The target is ribosomal protein L7Ae from Bacillota.

Target sequence: MQDRILALLGIAARAGKIVSGGFSAEEAVRSRKARLVIIAKDAKNNTIKKFTDKCSFYKIPVCFYGSKDTLGHAVGREDRACVAVTDRGLAESIERLFEDLGKGGCDGNENQ

Starting antibody heavy and light variable domains, each numbered sequentially: VH: QVQLVQSGAEVKKPGSSVKVSCKASGYTSNVPYNNWVRQAPGQGLEWMGRIQTYYGITDYNGKFKGRVTITADKSTSTAYMELSSLRSEDTAVYYCARYRLLTMAPYYWGQGTLVTVSS VL: DIVMTQTPLSLPVTPGEPASISCRSSKSLLLNNDDHSLYWYLQKPGQSPQLLIYQVSNRASGVPDRFSGSGSGTDFTLKISRVEAEDVGVYYCAQNYGTTSTFGGGTKVEIK

A model of the two together, with the target as the first chain:
């Protein structure tokens, strides 16, 4: 079964709606071009703290999902500690998929 | 779906402390913010503080500085609010609330916990 | 701290008629991308608060389209196009602009 959140990130990347890479993602957060930031669960502590602090300051939604490897692969890159979704509609679709995980209608992320 | 279940009502004497718990279910660990809001009888809503549950970063309403402590236990999906040096004006219903991912504001609310402070 | 001032404090309404609630902040709530960190809540009698509107004009899930929000800078409005009996309760605006949040004093909507 394909991970629907990672698949949607791939669609977003092909549509030019993903910013990844530390410097570019930080700028997307500062400008609020980022509509949602997803941080890999295995990102280094310094990276997690940096993005969590910035997202709190600039009022950007932030969540934790996947790994550096799976996020990177989903967006057509090598390892990525975080990705920023820049399209509101795609961010809303990702939110709905997270709600489905909460209902138990999708496989739990940790058990895949 | 997401449910926030708070600990039961408490009756406390002035000068004591209270610790209210808030257990989340429904996979809210992906959205790390937990807020506490209180409401005195017949009064409006008053924000007390919030915790970012990944690193324990807290922000407090300065009105409560030194008296309120907010903590979280990620392993049990439970947040806590402790209010010390209780006074009669601390009599209120205490709510926990969590963000939904994109709202960046309280969306899921607990049932509230009545804390009565009386001699 | 950002002070949130609501008017009116009490709003008796006839079912089927429109209602309008004003919220003014002591400081601009404008964010870097022209969003504003302004929210509306309803607390029905005997219930916990519920989010109605986030970031000025976005209805939360399940909120009927008779509720709409507008405004910018320091001046914001919640409108109910046709009040229904289930809409009674206390309405609060709130800001989440800085590191702290504050609520307005509330507007009690009741059937006259």
């Amino acid at each position: 079964m394909q991970d629907r959140i990672l698949a949607l990130l791939g669609i977003a990347a092909r549509a030019g709606k993903i910013v990844s890479g530390g410097f570019s993602a930080e700028e997307a957060v500062r400008s609020r071009k980022a509509r949602l930031v997803i941080i890999a669960k295995d990102a280094k502590n310094n990276t997690i703290k940096k993005f969590t602090d910035k997202c709190s300051f600039y009022k950007i939604p932030v969540c934790f999902y996947g790994s550096k490897d799976t996020l990177g692969h989903a967006v057509g890159r090598e390892d990525r500690a975080c990705v920023a979704v820049t399209d509101r509609g795609l961010a809303e679709s990702i939110e709905r998929l997270f709600e489905d995980l909460g209902k138990g209608g999708c496989d739990g992320n940790e058990n895949q | 779906q997401v449910q926030l279940v708070q600990s039961g009502a408490e009756v406390k004497k002035p000068g004591s402390s209270v610790k209210v718990s808030c257990k989340a279910s429904g996979y809210t660990s992906n959205v790390p913010y937990n807020n506490w809001v209180r409401q005195a009888p017949g009064q409006g809503l008053e924000w007390m503080g919030r915790i970012q549950t990944y690193y324990g970063i807290t922000d407090y309403n300065g009105k409560f500085k030194g008296r309120v402590t907010i903590t979280a236990d990620k392993s049990t999906s439970t947040a806590y609010m402790e209010l010390s040096s209780l006074r009669s004006e601390d009599t209120a219903v205490y709510y926990c609330a969590r963000y939904r991912l994109l709202t960046m504001a309280p969306y899921y609310w607990g049932q509230g916990t009545l804390v009565t402070v009386s001699s | 701290d950002i002070v949130m001032t609501q008017t009116p404090l009490s709003l008796p309404v006839t079912p089927g008629e429109p209602a309008s609630i004003s919220c003014r902040s002591s400081k601009s709530l404008l964010l870097n991308n022209d969003d504003h960190s302004l929210y509306w809540y309803l607390q029905k009698p005997g219930q916990s608060p519920q989010l109605l509107i986030y970031q000025v004009s976005n209805r939360a899930s399940g909120v009927p389209d008779r509720f709409s929000g507008s405004g910018s800078g320091t001046d914001f409005t919640l409108k109910i196009s046709r009040v229904e009996a289930e809409d009674v309760g206390v309405y609060y605006c709130a800001q989440n602009y800085g590191t702290t949040s504050t609520f307005g004093g509330g507007t009690k909507v009741e059937i006259k």

All structures and binding effects here come from calculation, not from measurement.

Q: What does S to L at heavy position 29 do to the starting design, our initial template?

A: Predicted affinity is essentially unchanged, so the template stays. S29 has no steady contact, whereas leucine reaches target F98. However, heavy N30 loses F98 and heavy Q52 loses target T52, so the gain may simply be offset.

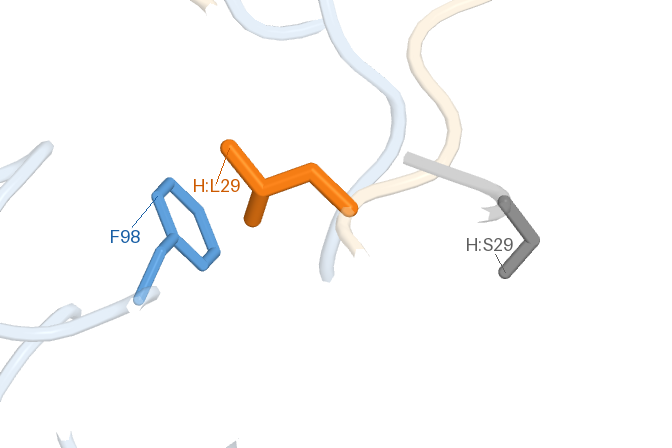
Heavy S to L at position 29 near target F98, with the old binder overlaid on the new pose (old side chain gray, new orange, target residues blue). Each close-up shows one of several predicted models, with close polar atoms joined by dashes; the text goes by what most predictions agree on, which may be fewer bonds.

Q: What about R to K at heavy position 100?

A: The calculation has no real preference, and arginine stays. R100 forms salt bridges with target E95 and E99. Lysine keeps the E99 bridge and still lies against E95, suggesting that either positive side chain suits this acidic stretch of helix.

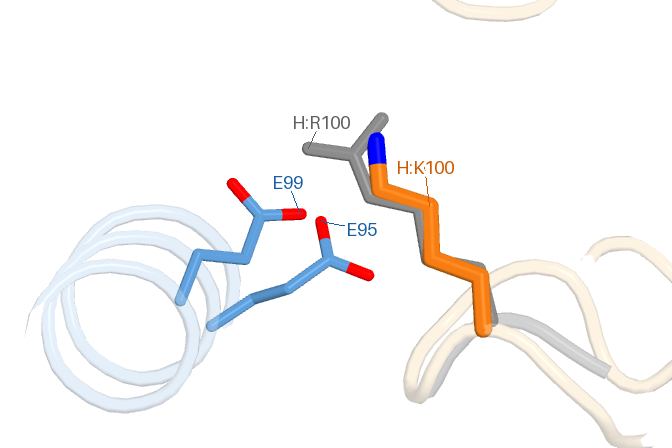
Heavy R to K at position 100, with target E95 and E99.

Q: How does Y to D at heavy position 27 fare?

A: Predicted affinity decreases sharply, and the antibody cannot be placed reliably. Y27 has no steady target contact in the template, so lost contacts do not explain this. The ring may support its loop, or aspartate may be repelled by nearby acidic target residues.

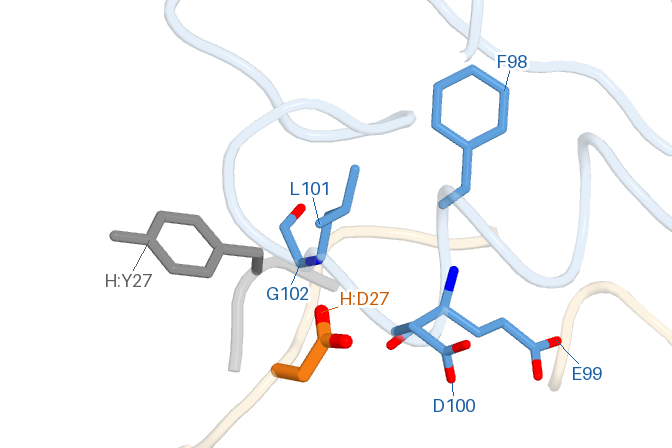
Heavy Y to D at position 27, with target F98, E99 and D100.

Q: What follows from L to R at heavy position 101?

A: This candidate is strongly disfavored by the calculation, and its pose is uncertain. L101 nestles among target L36, C63, E95 and F98. That patch is mostly hydrophobic, so burying a charge there is probably costly.

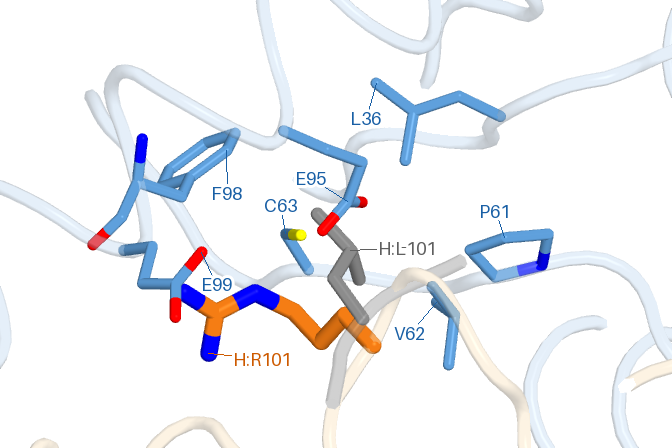
Heavy L to R at position 101, with target L36, C63, E95 and F98.

Q: How do N to Y at light position 32 and N to Q at light position 96 work together?

A: Predicted affinity decreases steeply. Tyrosine rests against target S31 and R32 but gives up asparagine's hydrogen bond to the target R30 backbone. Q96 retains the backbone hydrogen bond to target K59, while heavy R100, L102 and M104 each lose some packing. Neither substitution can be blamed alone.

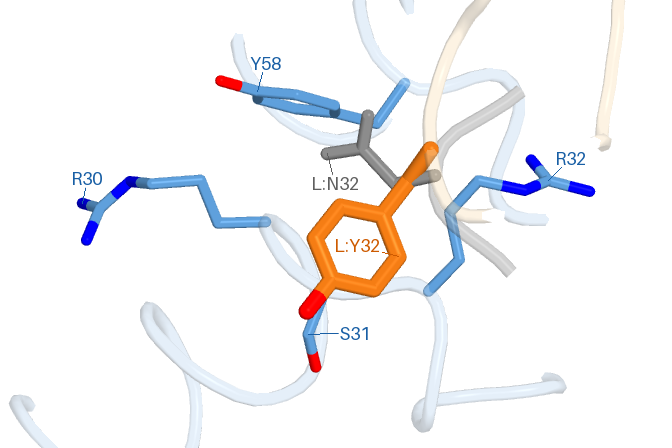
Light N to Y at position 32, with target R30, S31 and R32.

Q: What happens with L to M at heavy position 101?

A: The calculation strongly disfavors it. Methionine keeps target C63 and E95 and adds P61, but loses L36 and F98. Since methionine is also hydrophobic, this patch seems to need leucine's branched shape as well as its greasiness.

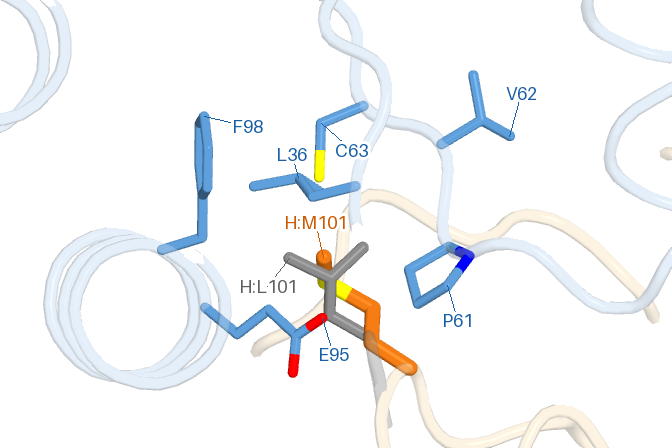
Heavy L to M at position 101, with target L36, P61, C63, E95 and F98.

Q: What comes of L to Y at heavy position 102 with N to Q at light position 96?

A: Predicted affinity decreases. L102 fits against target L36, P61, A91, E92 and E95, with a backbone hydrogen bond to E95. Tyrosine only grazes target E95 and E99, and the antibody shifts. Q96 keeps its bond to target K59, so an oversized ring is the likelier cause, though it is not tested alone.

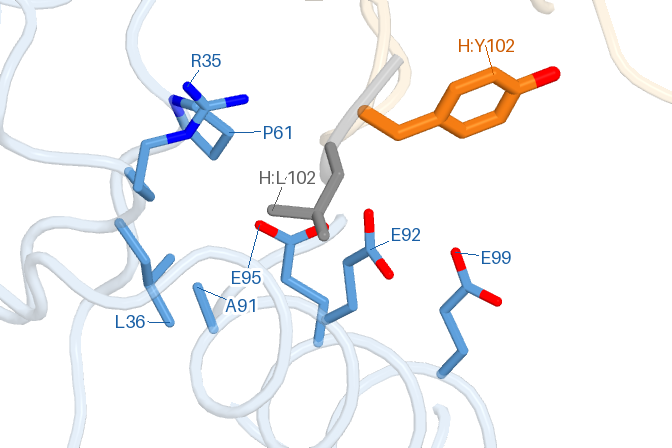
Heavy L to Y at position 102, with target L36, P61, A91, E92 and E95.

Q: Does Y to W at light position 97 make a difference?

A: Predicted affinity holds about level, and the template is retained. Tyrosine just brushes target K59, while W97 hydrogen-bonds to it through the backbone. That bond does not use the larger ring, which may be why the extra size brings little.

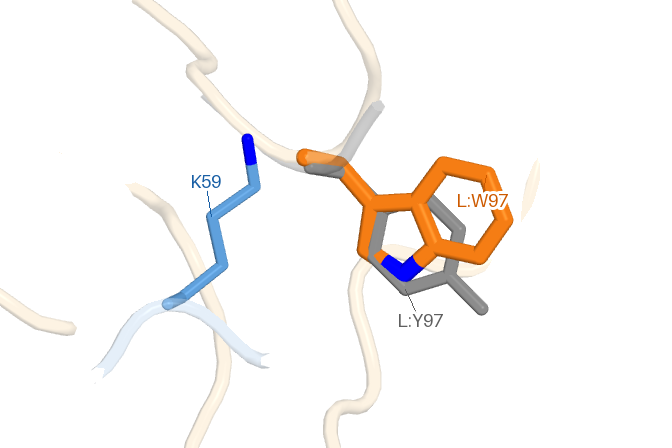
Light Y to W at position 97, with target K59.

Q: What about Y to V at heavy position 54 plus L to V at heavy position 102?

A: The pair is heavily disfavored by the calculation, which finds no dependable pose. In the template, Y54 covers target I48 and F64, and L102 fills the space by target L36 and P61. Valine may be too short at either site or both.

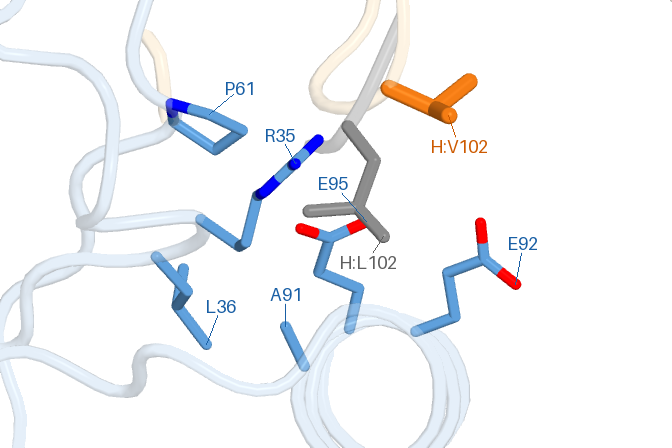
Heavy L to V at position 102, with target L36, P61, A91 and E95.

Q: How do L to K at light position 31 and G to L at light position 98 fare?

A: Predicted affinity decreases greatly, with no trustworthy placement. L31 lies against target R32 and K59, where lysine could be repelled. G98 hydrogen-bonds to target K59 through its backbone, which a side chain might disturb. Either could be responsible.

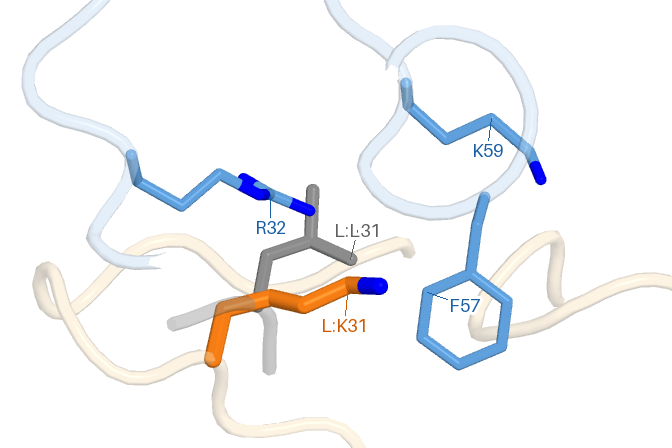
Light L to K at position 31, with target R32 and K59.

Q: What does I to F at heavy position 57 do?

A: It is strongly disfavored by the calculation. Isoleucine hardly reaches target D53, while phenylalanine leans on target K49. Elsewhere, heavy R100 loses its salt bridge to target E95 and heavy L101 loses target L36. The ring may gain a local contact by unsettling the central loop.

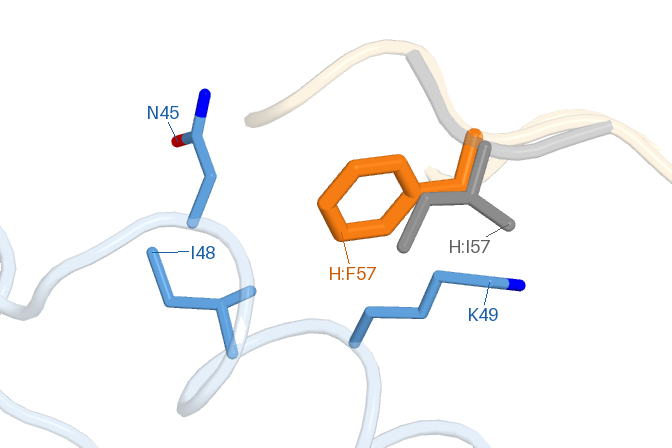
Heavy I to F at position 57 near target I48 and K49, with the old binder overlaid on the new pose.

Q: What is the effect of Y to W at heavy position 33?

A: Predicted affinity decreases sharply, and the pose becomes unreliable. Y33 only skims target T52, S56 and V62, so its contacts say little about why. There may be no room for a double ring.

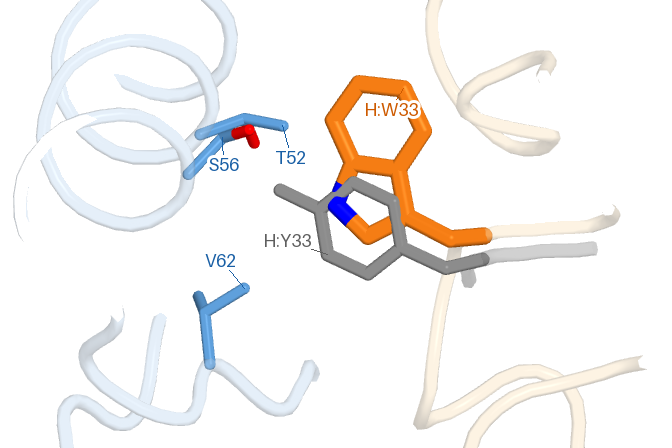
Heavy Y to W at position 33, with target T52, S56 and V62.

Q: What follows from Y to E at heavy position 55?

A: Predicted affinity increases, and this candidate becomes the template. Tyrosine lies against target I48 and K49 and hydrogen-bonds to the target N45 backbone. Glutamate keeps only K49 and sits near the like-charged target D53, hardly an obvious gain. But heavy Y27 now reaches target F98 and E99, and heavy P32 meets target V62, so removing the ring may let the neighboring loop settle.

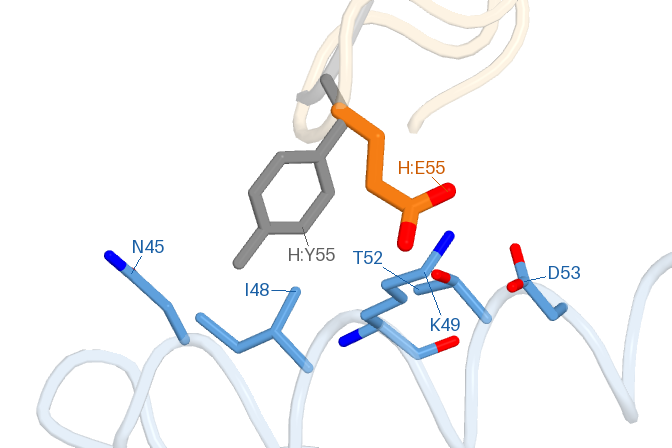
Heavy Y to E at position 55, with target N45, I48, K49 and D53.

Q: What about Q to R at heavy position 52 with N to R at light position 58?

A: The calculation favors this pair, and both substitutions carry forward. Q52 touches and hydrogen-bonds to target T52. Arginine bonds to that residue's backbone and adds a salt bridge to target D53, despite target K49 nearby. Light R58 trades a hydrogen bond with target R88 for packing against it, like charges notwithstanding. The salt bridge is a plausible source of the gain, but is not isolated.

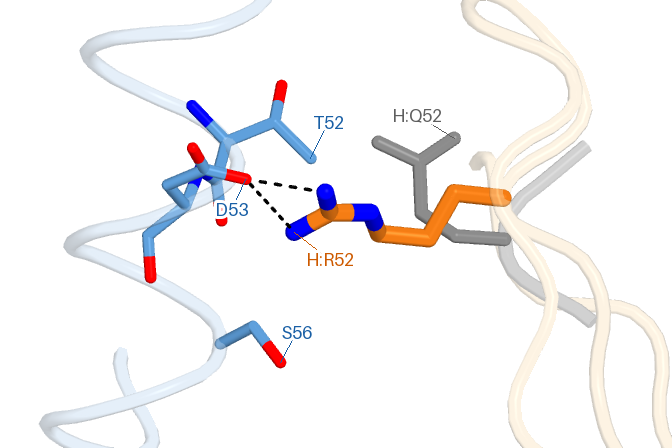
Heavy Q to R at position 52, with target T52, D53 and S56.

Q: How does L to Y at heavy position 101 fare alongside G to L at light position 98?

A: Predicted affinity decreases steeply. The pose shifts, and position 101 leaves the patch around target L36 and F98 for T52, V62, F64 and the target's tail. Light L98 loses glycine's backbone bond to target K59. The new contacts apparently cannot replace the old, and either substitution could be at fault.

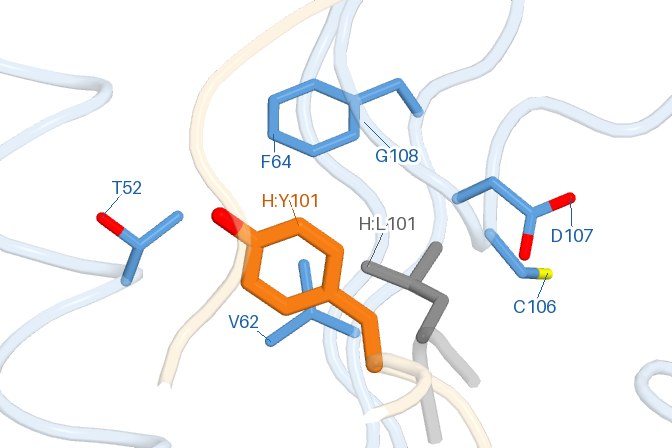
Heavy L to Y at position 101 near target T52, V62, F64 and C106, with the old binder overlaid on the new pose.

Q: What do S to L at heavy position 29 and N to V at heavy position 30 do together?

A: Predicted affinity increases, making this the template. Position 29 has no steady contact before or after. V30 gives up asparagine's hydrogen bond to target K41, keeps its backbone pairing with target F64, and settles against target C63 and F98. Valine's hydrophobic fit is the likelier contributor, since L29 alone was neutral, albeit on an earlier template.

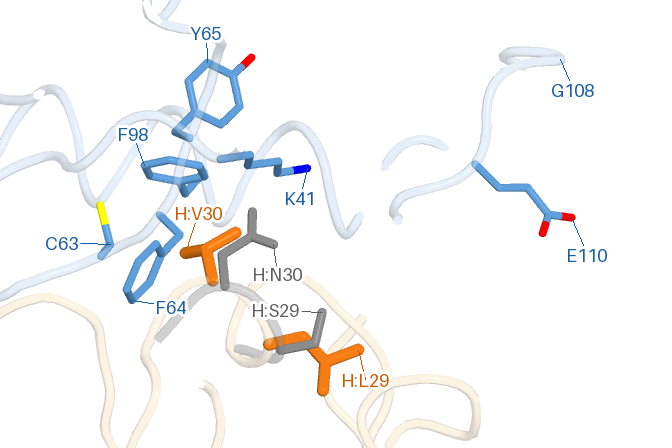
Heavy N to V at position 30 and S to L at position 29, with target K41, C63, F64 and F98.

Q: What happens with Y to Q at heavy position 33 and R to Q at heavy position 52?

A: The calculation strongly disfavors them, and the template stands. By now Y33 hydrogen-bonds to target S56 and rests on target V62, and glutamine does neither. Q52 loses the salt bridge to target D53 and only brushes target T52. The antibody shifts, probably because neighboring supports vanish together.

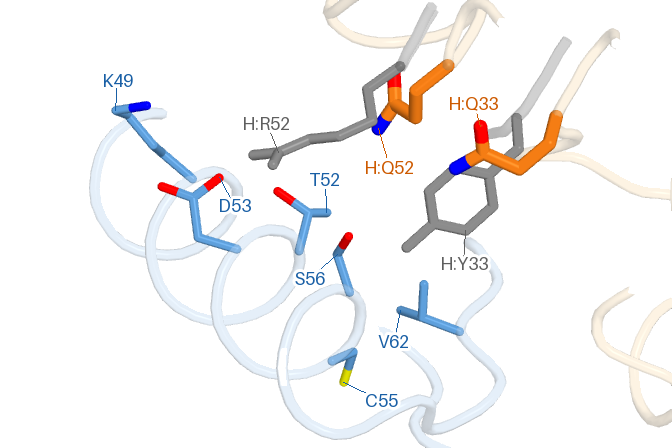
Heavy Y to Q at position 33 and R to Q at position 52, with target T52, D53, S56 and V62.

The best design overall carries heavy L29, V30, R52 and E55, plus light R58. The calculation favors it strongly over the start and models its interface with confidence.

Final sequences: VH: QVQLVQSGAEVKKPGSSVKVSCKASGYTLVVPYNNWVRQAPGQGLEWMGRIRTYEGITDYNGKFKGRVTITADKSTSTAYMELSSLRSEDTAVYYCARYRLLTMAPYYWGQGTLVTVSS VL: DIVMTQTPLSLPVTPGEPASISCRSSKSLLLNNDDHSLYWYLQKPGQSPQLLIYQVSRRASGVPDRFSGSGSGTDFTLKISRVEAEDVGVYYCAQNYGTTSTFGGGTKVEIK

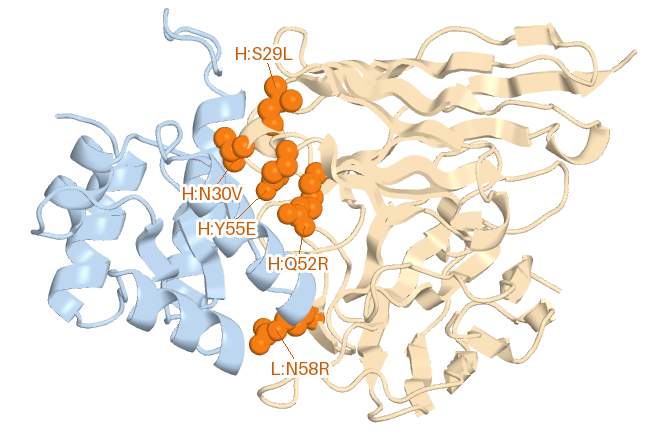
The final complex, with the target pale blue, the antibody pale orange and the substituted side chains as orange spheres.

For this target, the predictions favor a closely fitted hydrophobic center: leucines at heavy positions 101 and 102 against the surface around target L36, with heavy V30 beside target C63 and F98. They favor aromatic support from heavy Y27, Y33 and Y54, and glutamate over tyrosine at heavy position 55.

Around that center, the preferred design matches charges. Arginine or lysine at heavy position 100 faces target E95 and E99, heavy R52 pairs with target D53, and light D35 pairs with target R32 and R35. Light N32, N96 and G98 supply hydrogen bonds around target R30, R32 and K59.

The predictions argue against charge or a different shape at heavy position 101, aspartate at heavy position 27, and extra bulk at heavy positions 33 and 57. Resizing heavy L102 or replacing light G98 also looks risky, although both are tested only in combinations.